The binder covered a surface where two target loops, one carrying proline, valine and leucine and the other glycine and tyrosine, met helices bearing aromatic and charged side chains. The target was a GIY-YIG catalytic domain-containing protein from Prevotellaceae. All structures and binding outcomes here were predicted, and none was measured.

Target: MDIKELLDQFTLFDSAKGQRAELPAVEGNYIVVLKAGCNIPDVLGNFKYTEVSLHGVDYRVLYTGIASDLKRRIWTNHLHGNGGNSTLRKTLGSLFGYQKIPRDKNYQINKKTKFGAEDENSLTGWMERNLLFAYLANDKSKELESFLIDSLLPPLNVEGSKAATLQRVHELRCDK

Starting 71-residue minibinder: QLLSDDELLAAMRRLTREAHRQADAEGVVSAKEFRRRVIRKYAEYAKENGYPVEEVIARLLRIAERVFNSQ

Folding the sequences together gives this model.
């Protein structure tokens, strides 16, 4: 599979200017990229990026995922949700140093967390200013996700990390 | 007077958050400049609290490494 030909099939969505109605409520794949000139906080200075060309413009890839419903995943969960329903938001907020709080009243049972309201609002604004989404309707989304992870090596994908390292990062990100 | 890992984790998160909020308000800040600002905040934290500066910076970076090093 030619990654360049594949990416030509993806549709860009600008989270700042795009509207919810533009996103399809269907199964598919998406990638998250940094807008040109934008950076994510990197205290250790060790993030490595693959650049991709999307419709003639180069972007640094951050994250890739799948969804049974691209509209819900991109709009509702990632752009307008919270750290408890978006792995992308939880990872970014953790990198930004945001403090985790219980997501809901069932915290003693589910141990789910989010960020405080001010931090969640700031995160939405940051994502709108710094990120683009590229998506593709696809009913074989799991197979394509594996190919995208292997080809693009997105630094924020939890599945791209060693299992023991992932467990330690999760434990250190939890507030007591 | 030794700082606990929990206290240093909380400080690391708070100082990172402060640096991020300041950089976000300015717009585009390079990754190299962001890292420099965070280390400066670690040094200021140690100095303001009377802690050994070099030791506190090293421990804060080690905690950040344990939290964020997945490569």
């Amino acid at each position: 599979m030619d990654i360049k030909e594949l990416l030509d099939q993806f549709t860009l969505f600008d989270s700042a200017k795009g509207q919810r109605a533009e996103l399809p409520a269907v199964e598919g794949n998406y990638i998250v990229v940094l807008k040109a000139g934008c950076n994510i906080p990197d205290v250790l200075g060790n993030f490595k990026y693959t650049e991709v060309s999307l419709h003639g413009v180069d972007y640094r890839v951050l994250y890739t995922g799948i969804a049974s419903d691209l509209k819900r995943r991109i709009w509702t969960n990632h752009l307008h949700g919270n750290g408890g329903n978006s792995t992308l938001r939880k990872t970014l907020g953790s990198l930004f140093g945001y403090q985790k709080i219980p997501r809901d009243k069932n915290y003693q049972i589910n141990k789910k967390t989010k960020f405080g309201a001010e931090d969640e609002n700031s995160l939405t604004g940051w994502m709108e200013r710094n990120l683009l989404f590229a998506y593709l309707a696809n009913d074989k989304s799991k197979e394509l996700e594996s190919f995208l992870i292997d080809s693009l090596l997105p630094p924020l994908n939890v599945e791209g990390s060693k299992a023991a390292t992932l467990q330690r990062v999760h434990e250190l990100r939890c507030d007591k | 007077q030794l700082l606990s890992d929990d206290e240093l984790l909380a400080a690391m998160r708070r100082l990172t958050r402060e640096a991020h909020r300041q950089a976000d308000a300015e717009g585009v800040v390079s990754a190299k400049e962001f890292r420099r600002r965070v280390i400066r905040k670690y040094a200021e934290y140690a100095k303001e609290n009377g802690y050994p500066v070099e030791e506190v910076i090293a421990r804060l970076l080690r905690i950040a490494e344990r939290v964020f090093n997945s490569q």

Binder helix 1 ran across target F96, G97 and Y98, while helices 2 and 3 met the loop around target V43 and L44. Each step was compared with the reference, the best design up to then. Residues belong to the binder unless labelled as the target's.

## Step 1: R37S

Our model suggested that R37S greatly hindered recognition of the target. Neither side chain at this helix 2 position made a steady target contact. R13, H20 and R35 each lost some packing, so the effect may have been indirect.

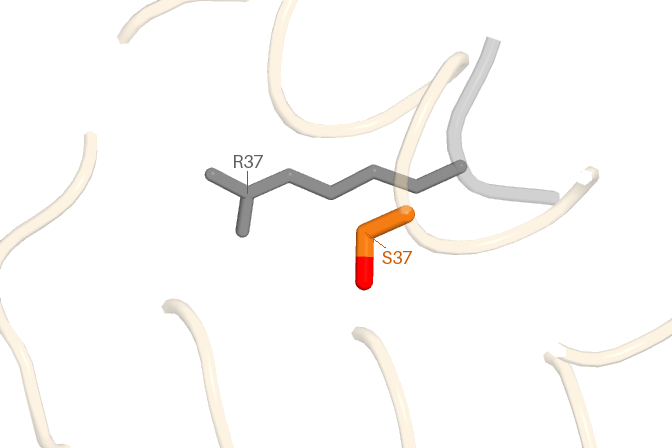
R37S, with the old side chain gray and the new one orange; target residues, otherwise blue, are too distant to appear. Here and below, any dashes link polar atoms that lie close in one sampled model; the text goes by what most predictions agree on, which may be fewer bonds.

## Step 2: R17T

In the R17T variant, predicted binding was far weaker than in the reference. On helix 1, R17 had made a backbone hydrogen bond with target F96, lain against target G97 and Y98, and formed a salt bridge with target D119. The variant could not be placed reliably, plausibly because threonine lacks arginine's reach and charge.

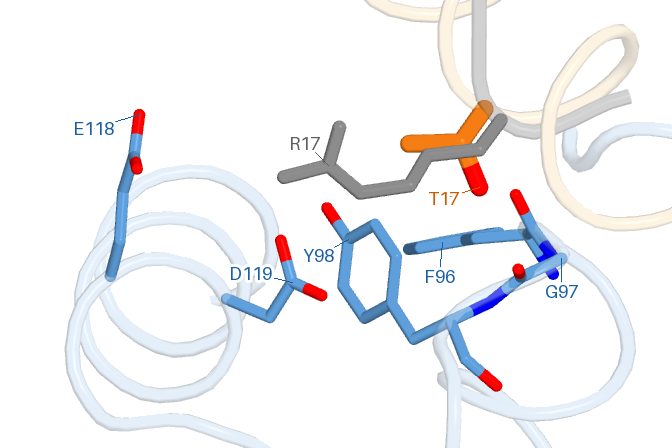
R17T overlaid on the reference pose, with target F96, G97, Y98 and D119.

## Step 3: R13S, R17E, L61Q

Carrying R13S, R17E and L61Q, the design was expected to bind far more weakly. No dependable pose emerged. The mutations removed the helix 1 partners of target D175 and D119, plus a helix 3 leucine that grazed target V43 and L44. Target D119 may have repelled E17, though that was not isolated.

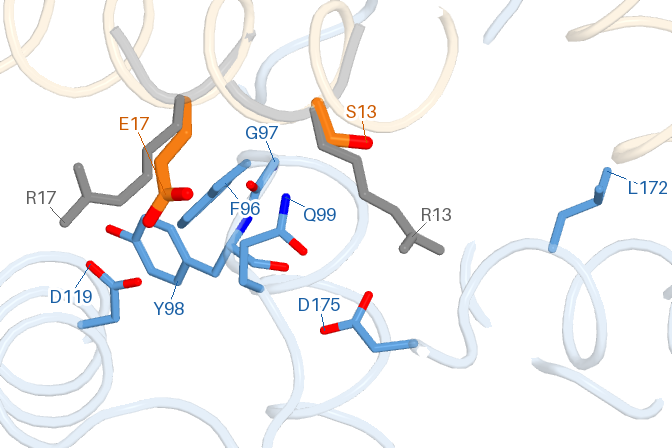
R17E and R13S overlaid on the reference pose, with target G97, Y98, D119 and D175.

## Step 4: D6S, R21V, N69Y

Modelling indicated that D6S, R21V and N69Y together hindered recognition. Position 6 stayed off the interface. Loop residue Y69 gained a hydrogen bond to target D42 and packing against target L44, F47 and R168. However, V21 gave up helix 1 salt bridges to target E118 and D119, and the binder shifted, with R13 and T16 losing packing. Those losses may have outweighed the gains.

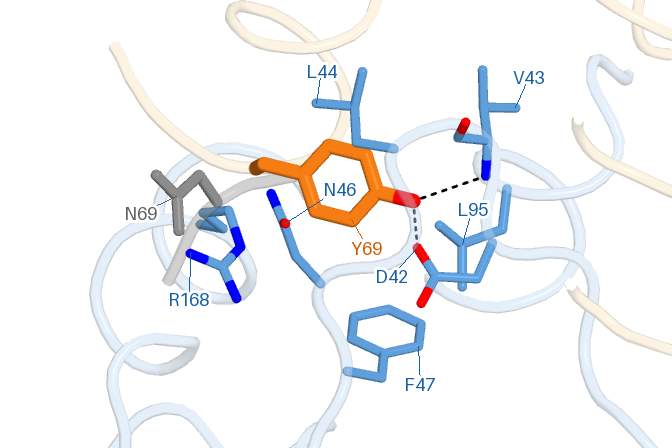
N69Y with target D42, L44, F47 and R168.

## Step 5: L9A, A10I, V38N

With L9A, A10I and V38N, computed binding was much weaker, and the binder's placement became uncertain. V38 on helix 2 had rested against target V43, a poor partner for polar asparagine. L9 and A10 had no steady target contacts, but changing them could have disturbed the fold.

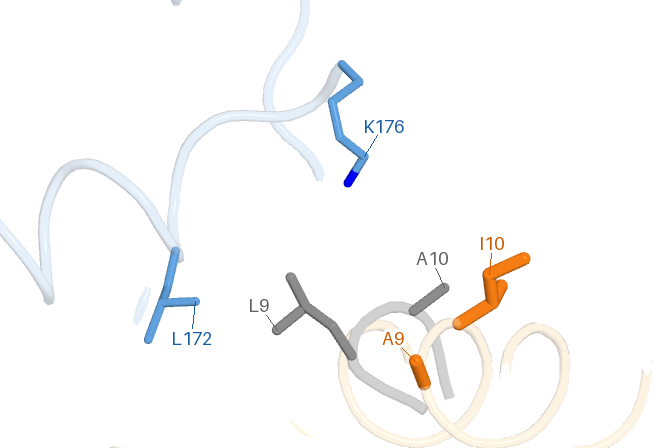
L9A and A10I overlaid on the reference pose, with target L172 and K176.

## Step 6: T16V, R35K, R66L

Carrying T16V, R35K and R66L, the design was predicted to be a far weaker binder. In a shifted pose, V16 kept target F96 and G97 and added target V43, while L66 lost a glancing contact with target R168. R35 had hydrogen-bonded to the backbone of target V43 and L44, whereas K35 merely leaned on the valine. Losing that grip may have contributed.

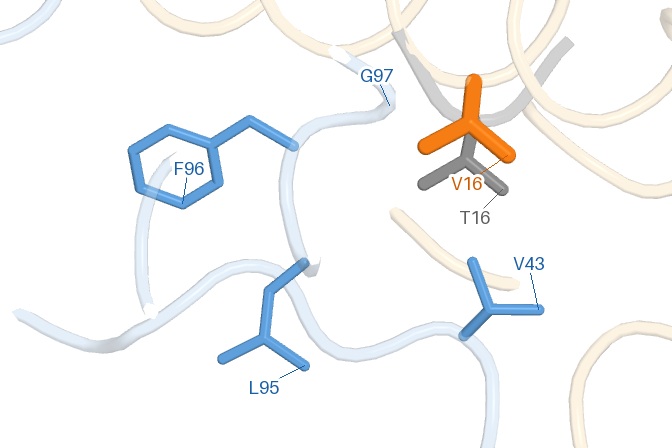
T16V with target V43, F96 and G97.

## Step 7: L61I

Our model suggested that L61I impaired recognition. Leucine had only brushed target V43 and L44, and isoleucine made no steady contact. T16 lost its packing against target F96, and R35 its hydrogen bond to target L44. Branching nearer the backbone may have altered how the helices fitted together.

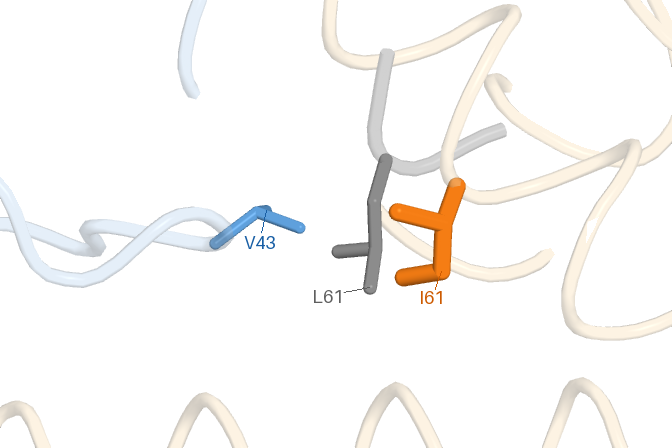
L61I with target V43.

## Step 8: D6S, R17E, E65R

In the variant with D6S, R17E and E65R, modelled binding was far weaker, with no trustworthy pose. D6 had made no steady contact, and E65 on helix 3 had touched target L44. Reversing the charge of R17 near acidic target D119 was the likeliest problem, though not a proven one.

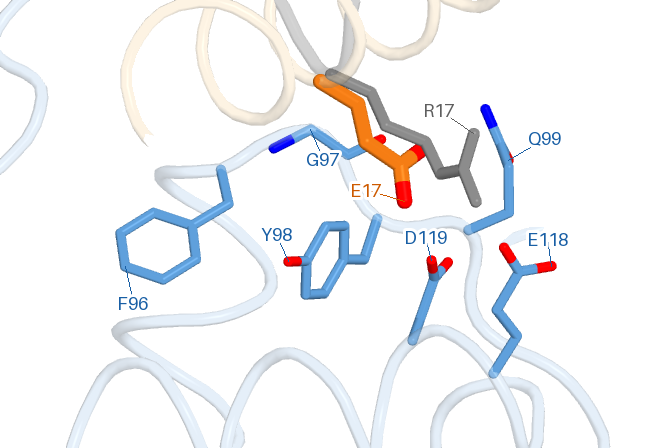
R17E overlaid on the reference pose, with target Y98, E118 and D119.

## Step 9: A10Y, D24A, R66K

Bearing A10Y, D24A and R66K, the design was expected to bind much less well, and its pose was unresolved. D24 on helix 1 had touched target W126 and formed a salt bridge with target R129, which alanine cannot do. That loss was a reasonable suspect, since A10 and R66 had made little or no contact.

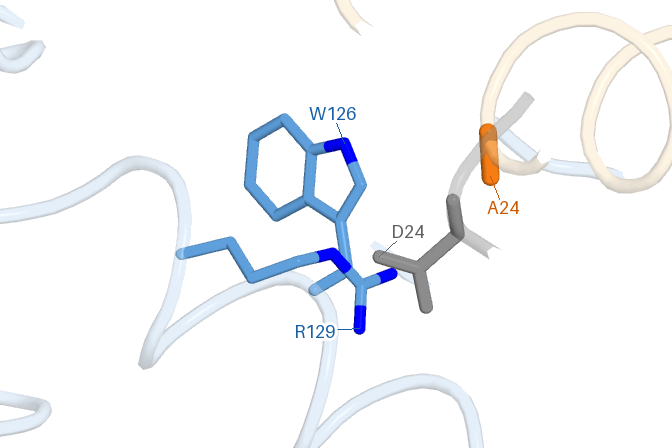
D24A with target W126 and R129.

## Step 10: H20F, R35K, E65K

The model indicated that H20F, R35K and E65K left recognition about the same, and they were not kept. On helix 1, F20 retained histidine's packing against target P41, F96, Y98 and W126, without its hydrogen bond to the tyrosine. Both lysines preserved packing, though K35 lacked arginine's hydrogen bonds. As the binder shifted, A31, F34 and Y42 gained contacts with target N39, D42 and V43, respectively, perhaps compensating.

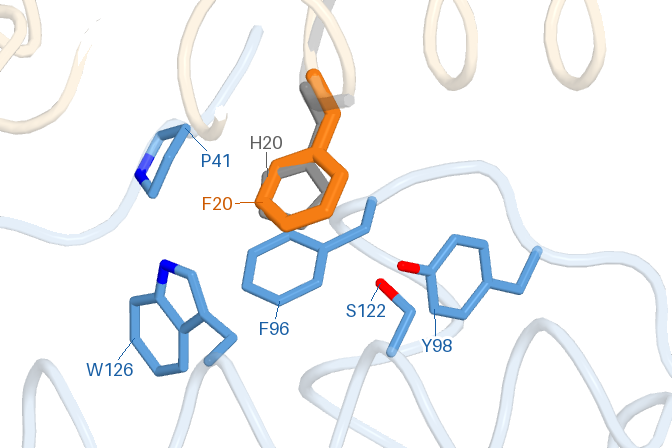
H20F with target P41, F96, Y98 and W126.

## Step 11: R17L, E65M, R66W

With R17L, E65M and R66W, predicted binding was far weaker. L17 kept the backbone hydrogen bond and contact with target Y98, but lost target G97 and the salt bridge to target D119. M65 still touched target L44, and W66 made no steady contact. The binder moved and T16 and H20 lost packing, suggesting a poorly seated helix 1.

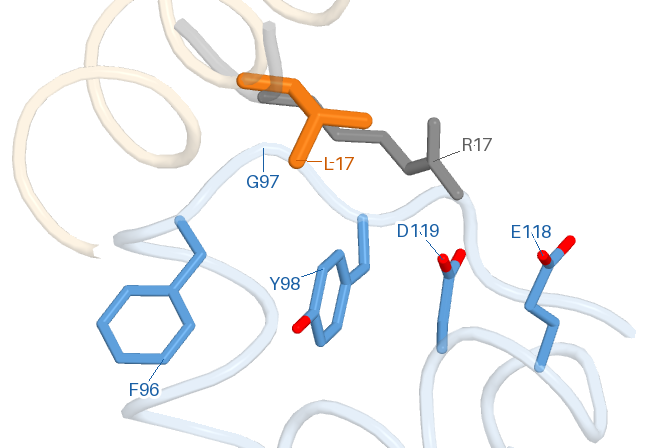
R17L with target F96, G97, Y98 and D119.

## Step 12: H20F, F34Y, F68Y

Carrying H20F, F34Y and F68Y, the design was predicted to bind about as well as the reference, which stayed. F20 again kept its packing. Y34 on helix 2 added target D42, and Y68 on helix 3 reached target V43 and hydrogen-bonded to the backbone of target S94. Lost packing at R13 and T16 may have offset these gains.

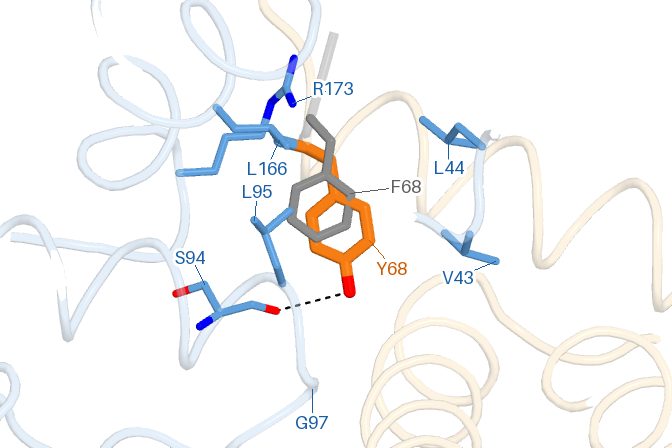
F68Y with target V43, S94 and L95.

## Step 13: R17L

Our model suggested that R17L alone severely hindered recognition, leaving no reliable pose. Leucine favors helices, so its failure alongside threonine's pointed to a need for arginine's length and positive charge near target D119.

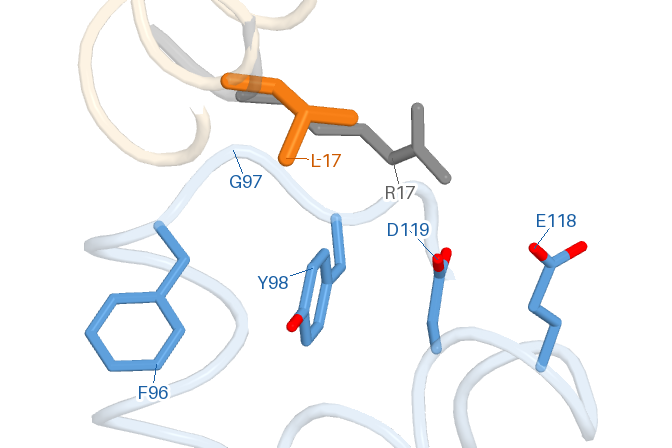
R17L overlaid on the reference pose, with target F96, Y98 and D119.

## Step 14: R13L, R21Y, N69G

In the variant with R13L, R21Y and N69G, computed binding was stronger, and it became the reference. L13 kept target G97 but lost the salt bridge to target D175. Y21 traded its salt bridges for packing against target Y98 and S122 and a hydrogen bond to target D119, while G69 only skimmed the surface. In the shifted pose, R17 added a salt bridge to target E118. Tyrosine's ring and hydroxyl plausibly reached where valine had not, but no mutation was tested alone.

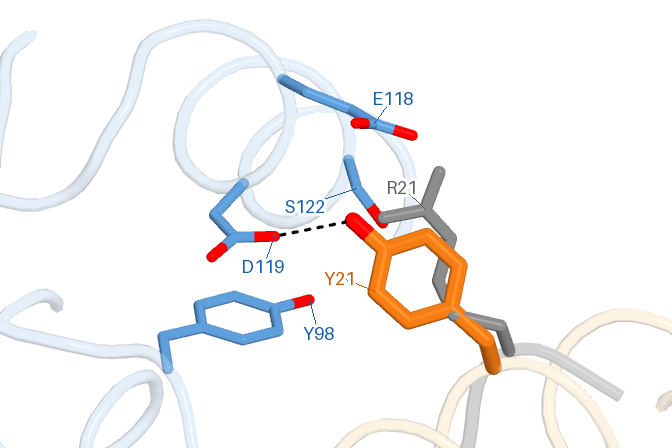
R21Y with target Y98, E118, D119 and S122.

## Step 15: D24Y

With D24Y added, the design was expected to be a far weaker binder than the new reference. Tyrosine lay against target G125, W126 and R129 and made a backbone hydrogen bond with that arginine, but the salt bridge was gone. As step 9 had hinted, negative charge seemed to matter here, and extra packing did not replace it.

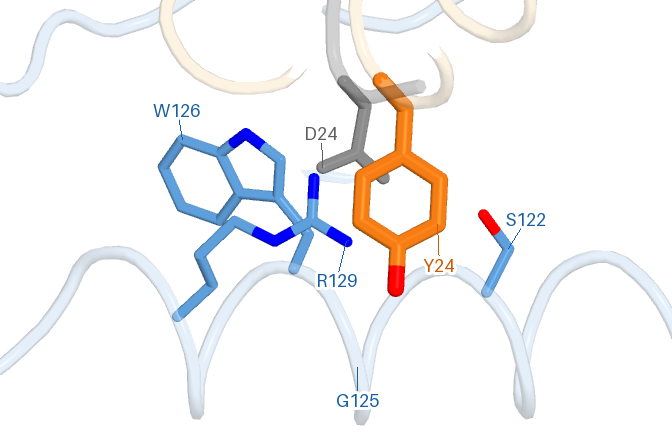
D24Y with target G125, W126 and R129.

## Step 16: V28G

Modelling suggested that V28G enhanced recognition, and it was carried forward. This loop valine had grazed target G37 and N39, whereas glycine made no steady contact. The pose shifted, with R17 losing packing against target D119 and F34 against target V43. The contacts did not explain the gain, though glycine may have eased strain in the loop.

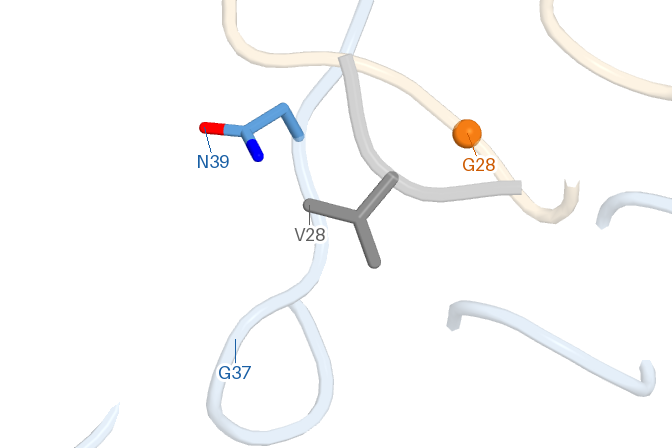
V28G with target G37 and N39.

## Step 17: L13R, T16I, H20F

In the variant with L13R, T16I and H20F, predicted binding was about as strong as in the reference, which was retained. R13 added contact with target Q99, I16 with target V43, and F20 with target P41. The hydrogen bond to target Y98 disappeared, and target V43 gained F34 but lost F68. These exchanges apparently balanced out.

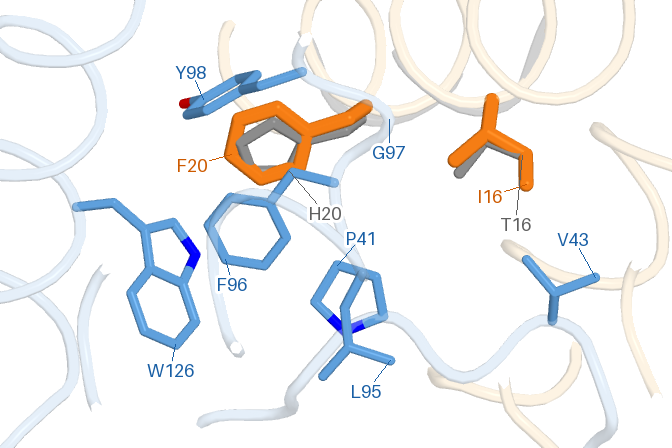
H20F and T16I with target P41, V43, F96, Y98 and W126.

## What the predictions favored

The best design came from step 16 and carried R13L, R21Y, V28G and N69G. It was predicted to bind far better than the start, with a confidently modelled interface.

Final sequence: QLLSDDELLAAMLRLTREAHYQADAEGGVSAKEFRRRVIRKYAEYAKENGYPVEEVIARLLRIAERVFGSQ

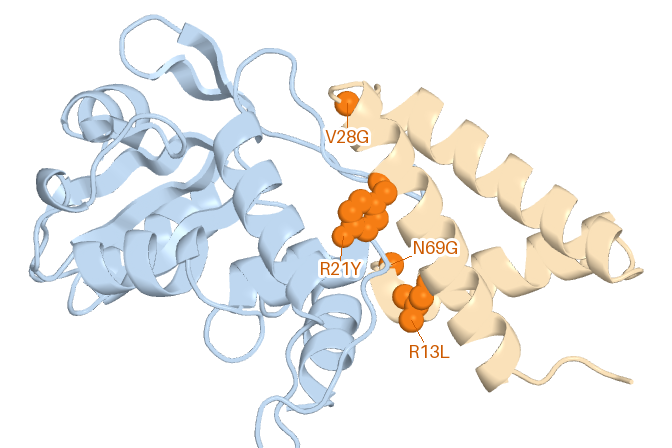
The final complex, with the target pale blue, the binder pale orange and side chains that differ from the start as orange spheres.

The predictions favored a helix 1 with two charged anchors: arginine at 17 for target E118 and D119, and aspartate at 24 for target R129. Between them, rings suited the aromatic patch around target Y98, with histidine or phenylalanine at 20 and tyrosine at 21, although those substitutions were only tried in combinations. L13 and T16 covered target G97.

On the other helices, F34, V38 and F68 supplied hydrophobic packing against target P41, V43 and L95, E65 rested on target L44, and R35 held that loop's backbone. Glycine was preferred to valine at 28. The predictions argued against trading either charged anchor for hydrophobic bulk, and against assuming that R37 or L61 was free to change because it made little or no contact with the target.